# Mutational analysis of an antibody Fv designed against CopZ

The starting design is an antibody Fv that sits against the helical face and neighboring loops of CopZ, a copper chaperone from Clostridia. All structures and binding effects described here are computed, not measured.

Target sequence: MEKKLLIEGMSCNHCVNHVRTALTEDIKGVEVREVSLDGKYAIVNMDDSVKEEELKALIEDLGFQLIAIQ

Starting design: VH: QVQLQQSGAELVRPGTSVKISCKASGYKFAYHHIGWVKQRPGHGLEWIGDIYPLKGSTNYNEKFKGKATLTADTSSSTAYMQLSSLTSEDSAVYFCATEAFGNTYWGQGTTLTVSS VL: DIQMTQSSSSFSVSLGDRTTITCKASEDIRSTVAWFQQKPGNAPRLLISGASTLATGVPSRFSGSGSGKDYTLSITSLQTEDVATYYCQQQRGDVYTFGGGTKLEIK

Computed backbone of the complex, before any changes:
Amino acid sequence: MEKKLLIEGMSCNHCVNHVRTALTEDIKGVEVREVSLDGKYAIVNMDDSVKEEELKALIEDLGFQLIAIQ
Amino acid sequence: QVQLQQSGAELVRPGTSVKISCKASGYKFAYHHIGWVKQRPGHGLEWIGDIYPLKGSTNYNEKFKGKATLTADTSSSTAYMQLSSLTSEDSAVYFCATEAFGNTYWGQGTTLTVSS
Amino acid sequence: DIQMTQSSSSFSVSLGDRTTITCKASEDIRSTVAWFQQKPGNAPRLLISGASTLATGVPSRFSGSGSGKDYTLSITSLQTEDVATYYCQQQRGDVYTFGGGTKLEIK
């Protein structure tokens, strides 16, 4: 259930909080473990009910790009 | 469409305080930092500080600690900057700004004139 | 706070020329830099984020590059509408900071 979200476009210190907040508040079944500016990723625990297209849409709505889910 | 609408120009006396507003629309206000920027005539841009509306947490440029106080009201999607103990050095245009949708959006600016 | 230095306060350039504006950070900012354009009487406009990412609606004659402490904004085929002041901004620290600005003028 732990997933690593590879994210491009997080080019600011505030971007970390924007990603963390959106993942925490806007998607049911996602728990944020870490968001790394330098590593260009977020680590989450997510339920089987969470759709990858929903994650992608959320990240892109912030102005970033979801490259992969590992 | 993201819009930041600032309150109008202010003409005030030294030693007073002023509160400038920045009303946001077109994005999730609570989820994005609002930054404040000072620009004196003939000078560059100075970052004053920012606020994260969801948490109310702030970061201040050391130069502006004790001068500026940042607040936000999520129910009205409005950020505020109060400037205290005004002097002629505070006469400037002040902007609010936010990052959303891969861009930076700016208010139109608020001109503050501090004169005796 | 991280300091940003733009060594040139102004340039005089000819229409159609290529020009570059440089910005130096006081420490490694790992490409967390933005470039803004500002014309008199207007708010700034984002041109580049993350050192090299062109913002939506910005002409491709603008580009950004650099790493570590040293960053560059390039304008190819300069046009009259590009006469403005350009600022870099580091977005690495808790407190953001701007460079002093570089004004482009037409010869």

Residues are numbered sequentially along each chain, without an antibody numbering scheme. Heavy-chain CDR-H1 and CDR-H2 follow the target helix from H14 to D26, while CDR-H3 reaches target D61. The light chain covers target S11 to H14 and forms salt bridges with target D38.

## 1. Light-chain position 50

The mutant with G to S at light-chain position 50, in CDR-L2, ranks level with the parent sequence. The glycine backbone hydrogen-bonds to target S11, whereas serine only grazes it, so this bond appears dispensable. Glycine is retained.

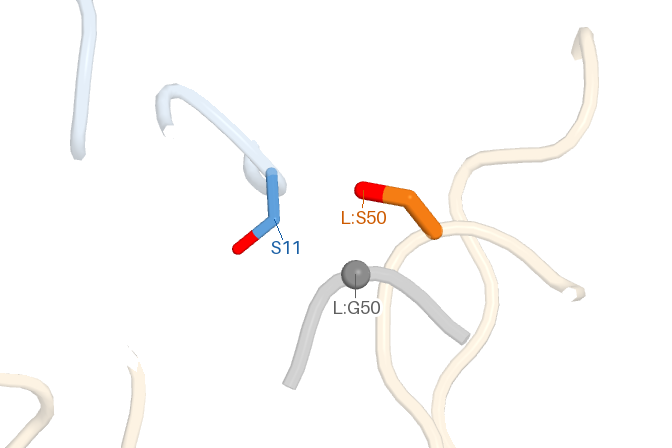
Light-chain G to S at position 50 beside target S11, with the old side chain gray, the new one orange and target residues blue. These views use one predicted model apiece and draw its polar contacts as dashes; the text goes by what most predictions agree on, which may be fewer bonds.

## 2. Heavy-chain positions 31, 50 and 54, light-chain position 96

This mutant combines heavy-chain Y to K at position 31, D to G at 50 and L to Y at 54 with light-chain Y to D at 96, and it ranks worse. Heavy-chain K31 and Y54 both engage target D26, but K28 loses its salt bridge there. Heavy-chain G50 abandons target H14, and light-chain D96 hydrogen-bonds to it without tyrosine's packing. Exposing H14 may contribute, though no mutation is isolated.

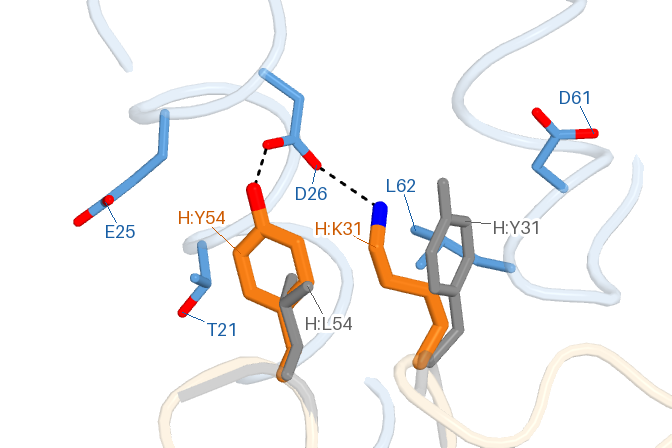
Heavy-chain Y to K at position 31 and L to Y at 54 near target T21, E25 and D26, with the old binder laid onto the new pose.

## 3. Heavy-chain positions 50 and 99

Heavy-chain D to Y at position 50 with E to L at 99 is disfavored by the calculation. Leucine, in CDR-H3, rests against target C12, which glutamate scarcely reached. Tyrosine keeps contact with target H14 but lacks aspartate's hydrogen bond, a loss that may outweigh the added packing.

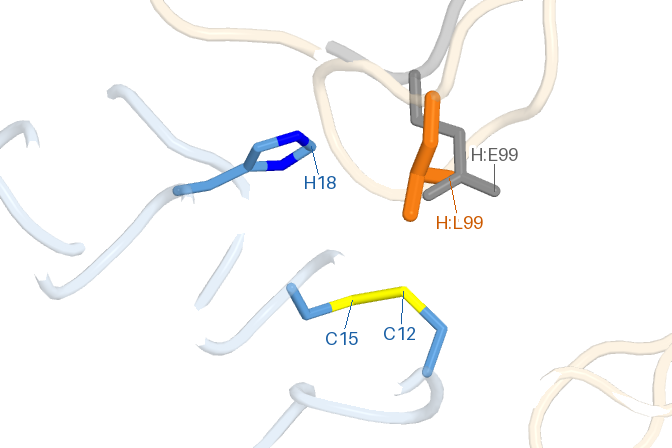
Heavy-chain E to L at position 99 near target C12, C15 and H18.

## 4. Light-chain position 92

With R to Y at light-chain position 92, in CDR-L3, the design ranks lower. Arginine's salt bridge to target D38 gives way to a faint contact with target N13. Heavy-chain K28 also switches from target D26 to D61, so the cost may reflect a wider disturbance by the ring as well as the missing charge.

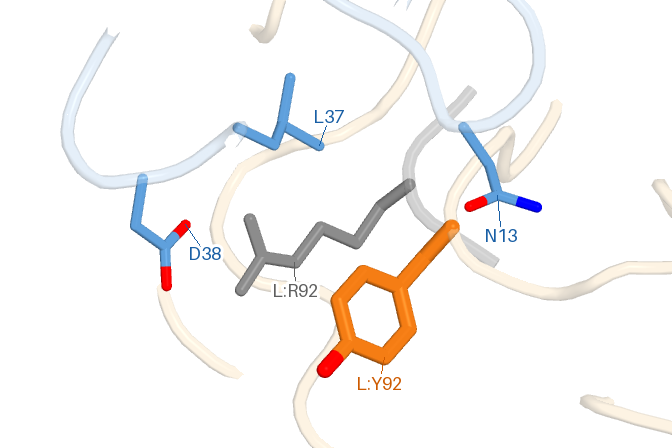
Light-chain R to Y at position 92 near target N13, L37 and D38.

## 5. Heavy-chain position 102, light-chain position 32

The calculation disfavors heavy-chain G to M at position 102 paired with light-chain T to V at 32. Methionine reaches target G9, and valine exchanges threonine's contact with target S11 for C12 and L37. Elsewhere, heavy-chain F101 leaves target D61 and light-chain Y96 loses a hydrogen bond to target H14, suggesting that the new packing unsettles its neighbors.

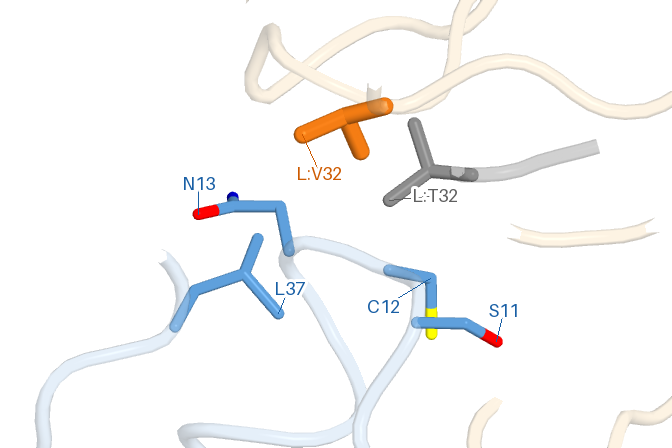
Light-chain T to V at position 32 near target S11, C12, N13 and L37.

## 6. Heavy-chain position 59

N to D at heavy-chain position 59, in CDR-H2, leaves the ranking essentially unchanged. Asparagine only brushes target H14, and aspartate finds no lasting partner, as expected of a peripheral site. The parent sequence stands.

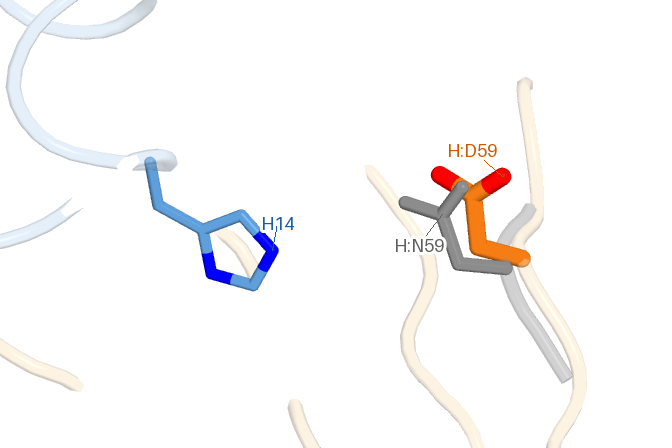
Heavy-chain N to D at position 59 near target H14.

## 7. Heavy-chain position 28

The mutant carrying K to L at heavy-chain position 28, in CDR-H1, ranks worse. Leucine lies against target D61 but cannot replace lysine's salt bridge with target D26. This acidic edge probably suits a cation better, and a new bridge from heavy-chain K55 to target E25 does not compensate.

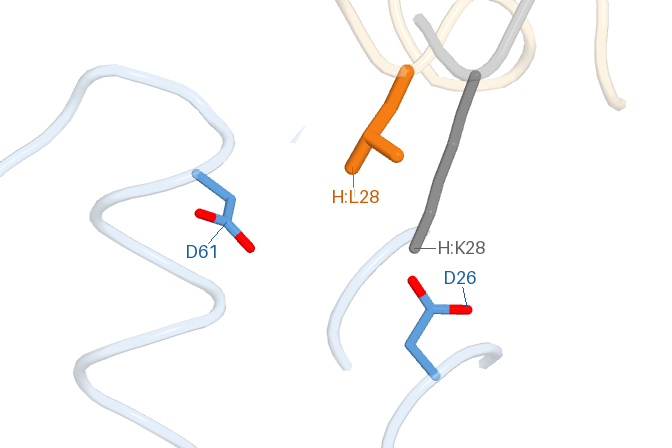
Heavy-chain K to L at position 28 near target D26 and D61.

## 8. Heavy-chain position 32, light-chain positions 50, 91 and 96

Heavy-chain H to T at position 32, together with light-chain G to I at 50, Q to K at 91 and Y to I at 96, ranks lower. Threonine meets target H18, isoleucine 50 meets target S11, and lysine preserves glutamine's contacts with target C12 and N13. Light-chain I96, however, gives up tyrosine's hydrogen bonds and most of its packing with target H14. That loss is a plausible cause, but is not tested alone.

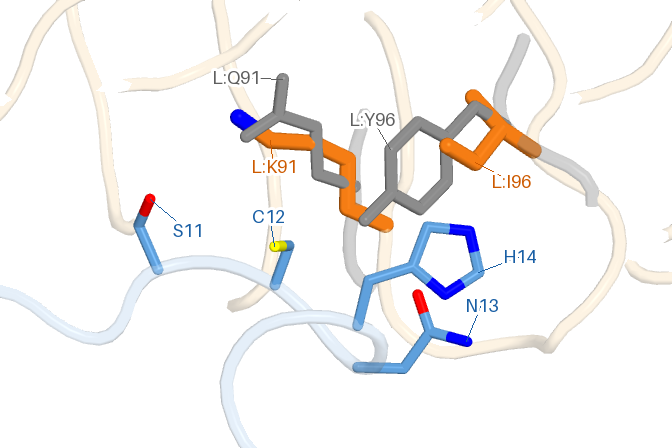
Light-chain Q to K at position 91 and Y to I at 96 near target S11, C12, N13 and H14.

## 9. Heavy-chain position 52

Y to F at heavy-chain position 52, in CDR-H2, ranks better and becomes the parent sequence. Removing the hydroxyl removes hydrogen bonds to target T21 and the N17 backbone, but the ring now lies against both residues, and heavy-chain H33 gains a hydrogen bond to N17. Ring packing seems to matter more here than the hydroxyl.

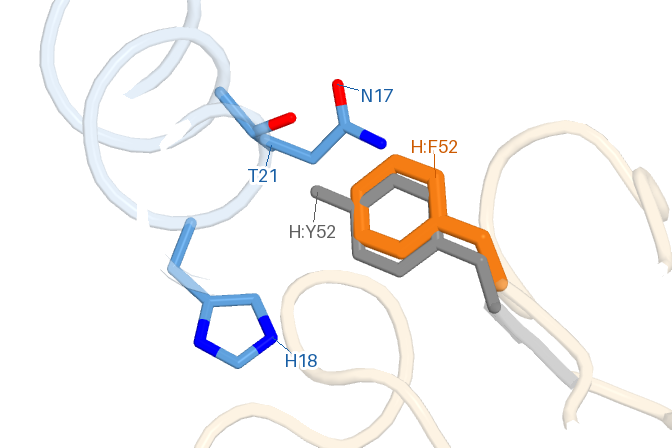
Heavy-chain Y to F at position 52 near target N17, H18 and T21.

## 10. Heavy-chain positions 32, 33 and 99, light-chain position 32

The calculation favors heavy-chain H to Y at positions 32 and 33 and E to F at 99, combined with light-chain T to Y at 32. All are carried forward.

Heavy-chain Y32 turns marginal contacts with target H18 and L62 into firm ones, and Y33 adds packing against target N17 while keeping histidine's hydrogen bonds. Heavy-chain F99 covers target C12 and C15, a nonpolar surface that glutamate hardly used. Light-chain Y32 extends beyond target S11 to hydrogen-bond with D38 and the L37 backbone. The larger rings probably fill space left open before, although the credit cannot be divided.

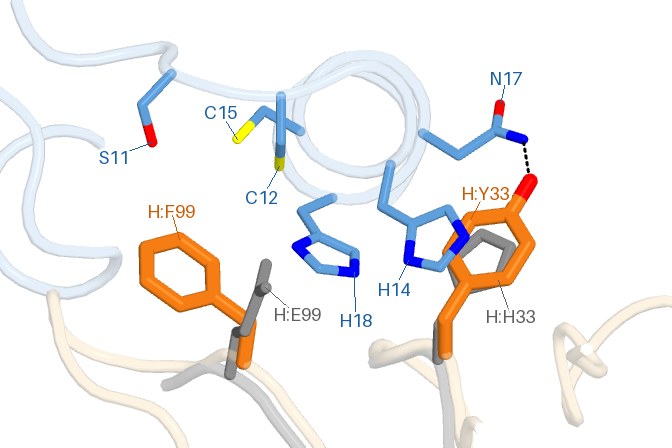
Heavy-chain H to Y at position 33 and E to F at 99 near target C12, H14, C15, N17 and H18.

## 11. Heavy-chain position 33, light-chain position 92

When heavy-chain Y to K at position 33 accompanies light-chain R to S at 92, the mutant ranks far worse. Lysine still lies along target H14 and N17 but loses the hydrogen bond to N17. Serine's backbone bonds to target N13, where arginine had only light contact, yet light-chain D94 and Y96 lose hydrogen bonds around target N13 and H14. Either mutation could be disrupting this network.

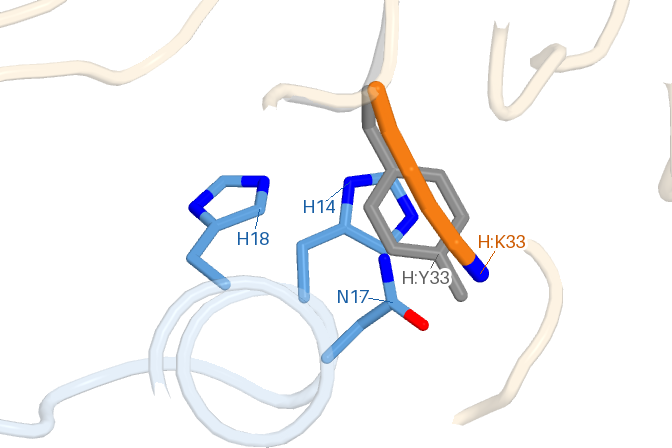
Heavy-chain Y to K at position 33 near target H14, N17 and H18.

## 12. Heavy-chain position 54, light-chain position 93

Heavy-chain L to I at position 54 with light-chain G to T at 93 ranks higher, and both join the parent sequence. Isoleucine sits against target T21 and E25, which leucine only skimmed in the parent sequence, perhaps because its branching fits the helix better. Threonine loses glycine's backbone hydrogen bond to target N13, but light-chain R92 forms one instead. Either change may underlie the gain.

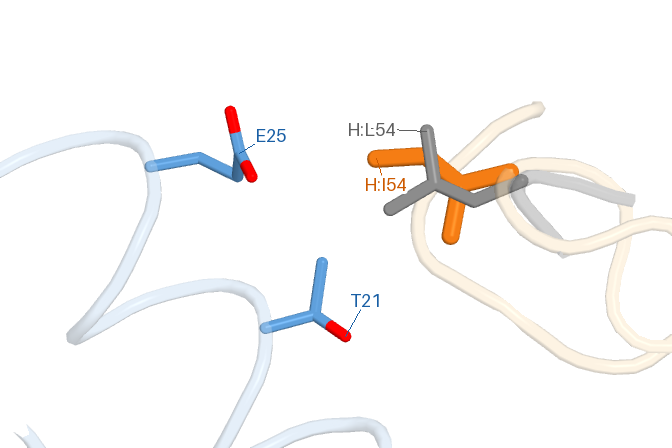
Heavy-chain L to I at position 54 near target T21 and E25.

## 13. Heavy-chain positions 31, 32, 99 and 102

A mutant with heavy-chain Y to F at position 31, Y to S at 32, F to S at 99 and G to L at 102 ranks far lower. Phenylalanine cannot hydrogen-bond to target D26, and the serines largely vacate target H18, L62, C12 and C15. Leucine reaches target G63, but heavy-chain F101 loses its hold on L62. Together these losses probably hollow out the interface.

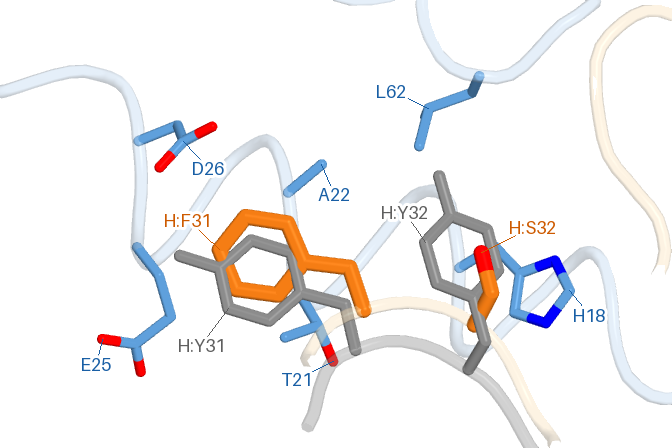
Heavy-chain Y to F at position 31 and Y to S at 32 near target H18, T21, D26 and L62.

## 14. Heavy-chain position 52, light-chain position 93

Heavy-chain F to Y at position 52 plus light-chain T to S at 93 ranks about the same and is not adopted. Tyrosine recovers its hydrogen bonds to target N17 and T21, while serine, like threonine, only grazes target N13. Phenylalanine's earlier advantage may therefore depend on its surroundings.

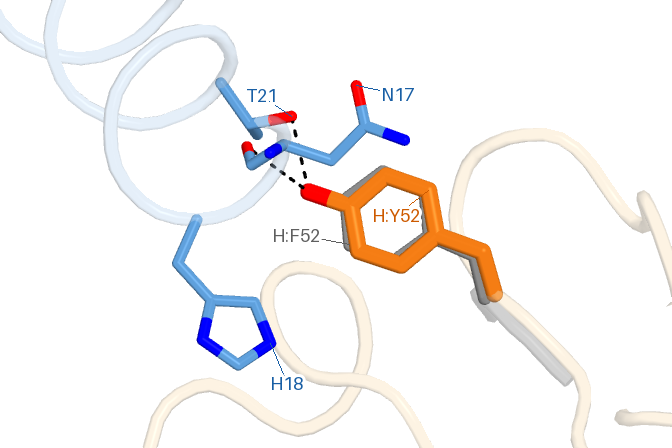
Heavy-chain F to Y at position 52 near target N17, H18 and T21.

## 15. Heavy-chain positions 52 and light-chain position 92

The ranking hardly moves when heavy-chain F to Y at position 52 is paired with light-chain R to T at 92, so the parent sequence is kept. Tyrosine again hydrogen-bonds to target N17 and T21. Threonine forfeits both the salt bridge to target D38 and the backbone bond to N13. The bridge thus seems dispensable here, possibly because light-chain Y32 also engages D38.

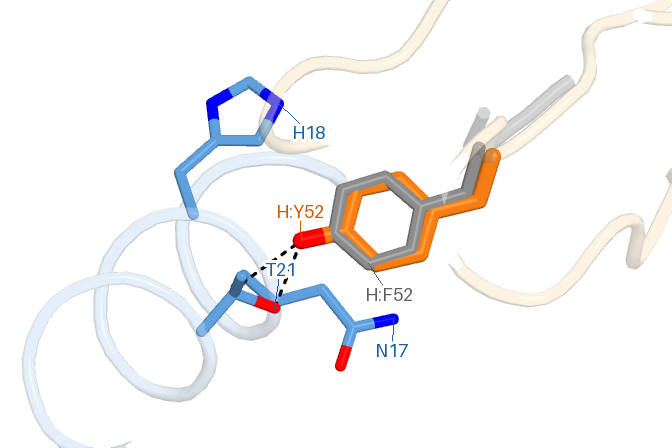
Heavy-chain F to Y at position 52 beside target N17, H18 and T21.

## 16. Heavy-chain position 31

Y to L at heavy-chain position 31 is disfavored by the calculation. Leucine retains contact with target T21 and E25 but loses A22 and D26, including the hydrogen bond, and heavy-chain F101 no longer rests on target L62. The site appears to need both tyrosine's broad ring and its hydroxyl.

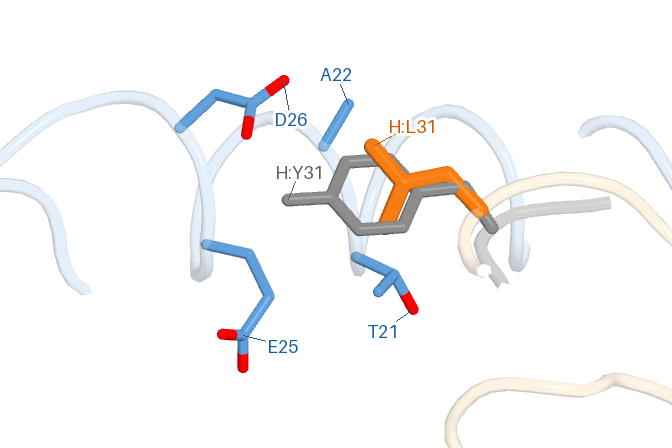
Heavy-chain Y to L at position 31 near target T21, A22, E25 and D26.

## The resulting design and what CopZ asks of a binder

The best design is mutant 12, which ranks far better than the start and has a confidently predicted interface. Its accumulated mutations give heavy-chain Y32, Y33, F52, I54 and F99, and light-chain Y32 and T93.

Final design: VH: QVQLQQSGAELVRPGTSVKISCKASGYKFAYYYIGWVKQRPGHGLEWIGDIFPIKGSTNYNEKFKGKATLTADTSSSTAYMQLSSLTSEDSAVYFCATFAFGNTYWGQGTTLTVSS VL: DIQMTQSSSSFSVSLGDRTTITCKASEDIRSYVAWFQQKPGNAPRLLISGASTLATGVPSRFSGSGSGKDYTLSITSLQTEDVATYYCQQQRTDVYTFGGGTKLEIK

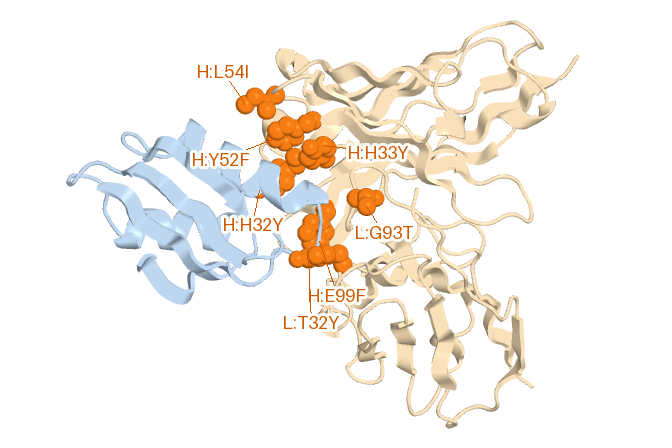
The final complex, with the target pale blue, the binder pale orange and side chains that differ from the start as orange spheres.

The predictions favor broad aromatic coverage with well-placed polar groups. On the heavy chain, this means tyrosines at positions 31 to 33 along the target helix, either F or Y at 52, and I54 beside target T21. Heavy-chain F99 covers the target cysteines, and F101 meets target L62. Light-chain Y32 spans target S11, L37 and D38. Several of these residues arrive together, so their individual worth is uncertain.

Among polar contacts, the calculation favors keeping heavy-chain K28 and Y31 at target D26, and heavy-chain D50 and light-chain Y96 around target H14. Heavy-chain position 59 and light-chain positions 50 and 93 tolerate small changes. Disfavored designs tend to replace interface rings with small, aliphatic or charged side chains, strip hydrogen bonds from target H14 or D26, enlarge heavy-chain G102, or place tyrosine at light-chain position 92.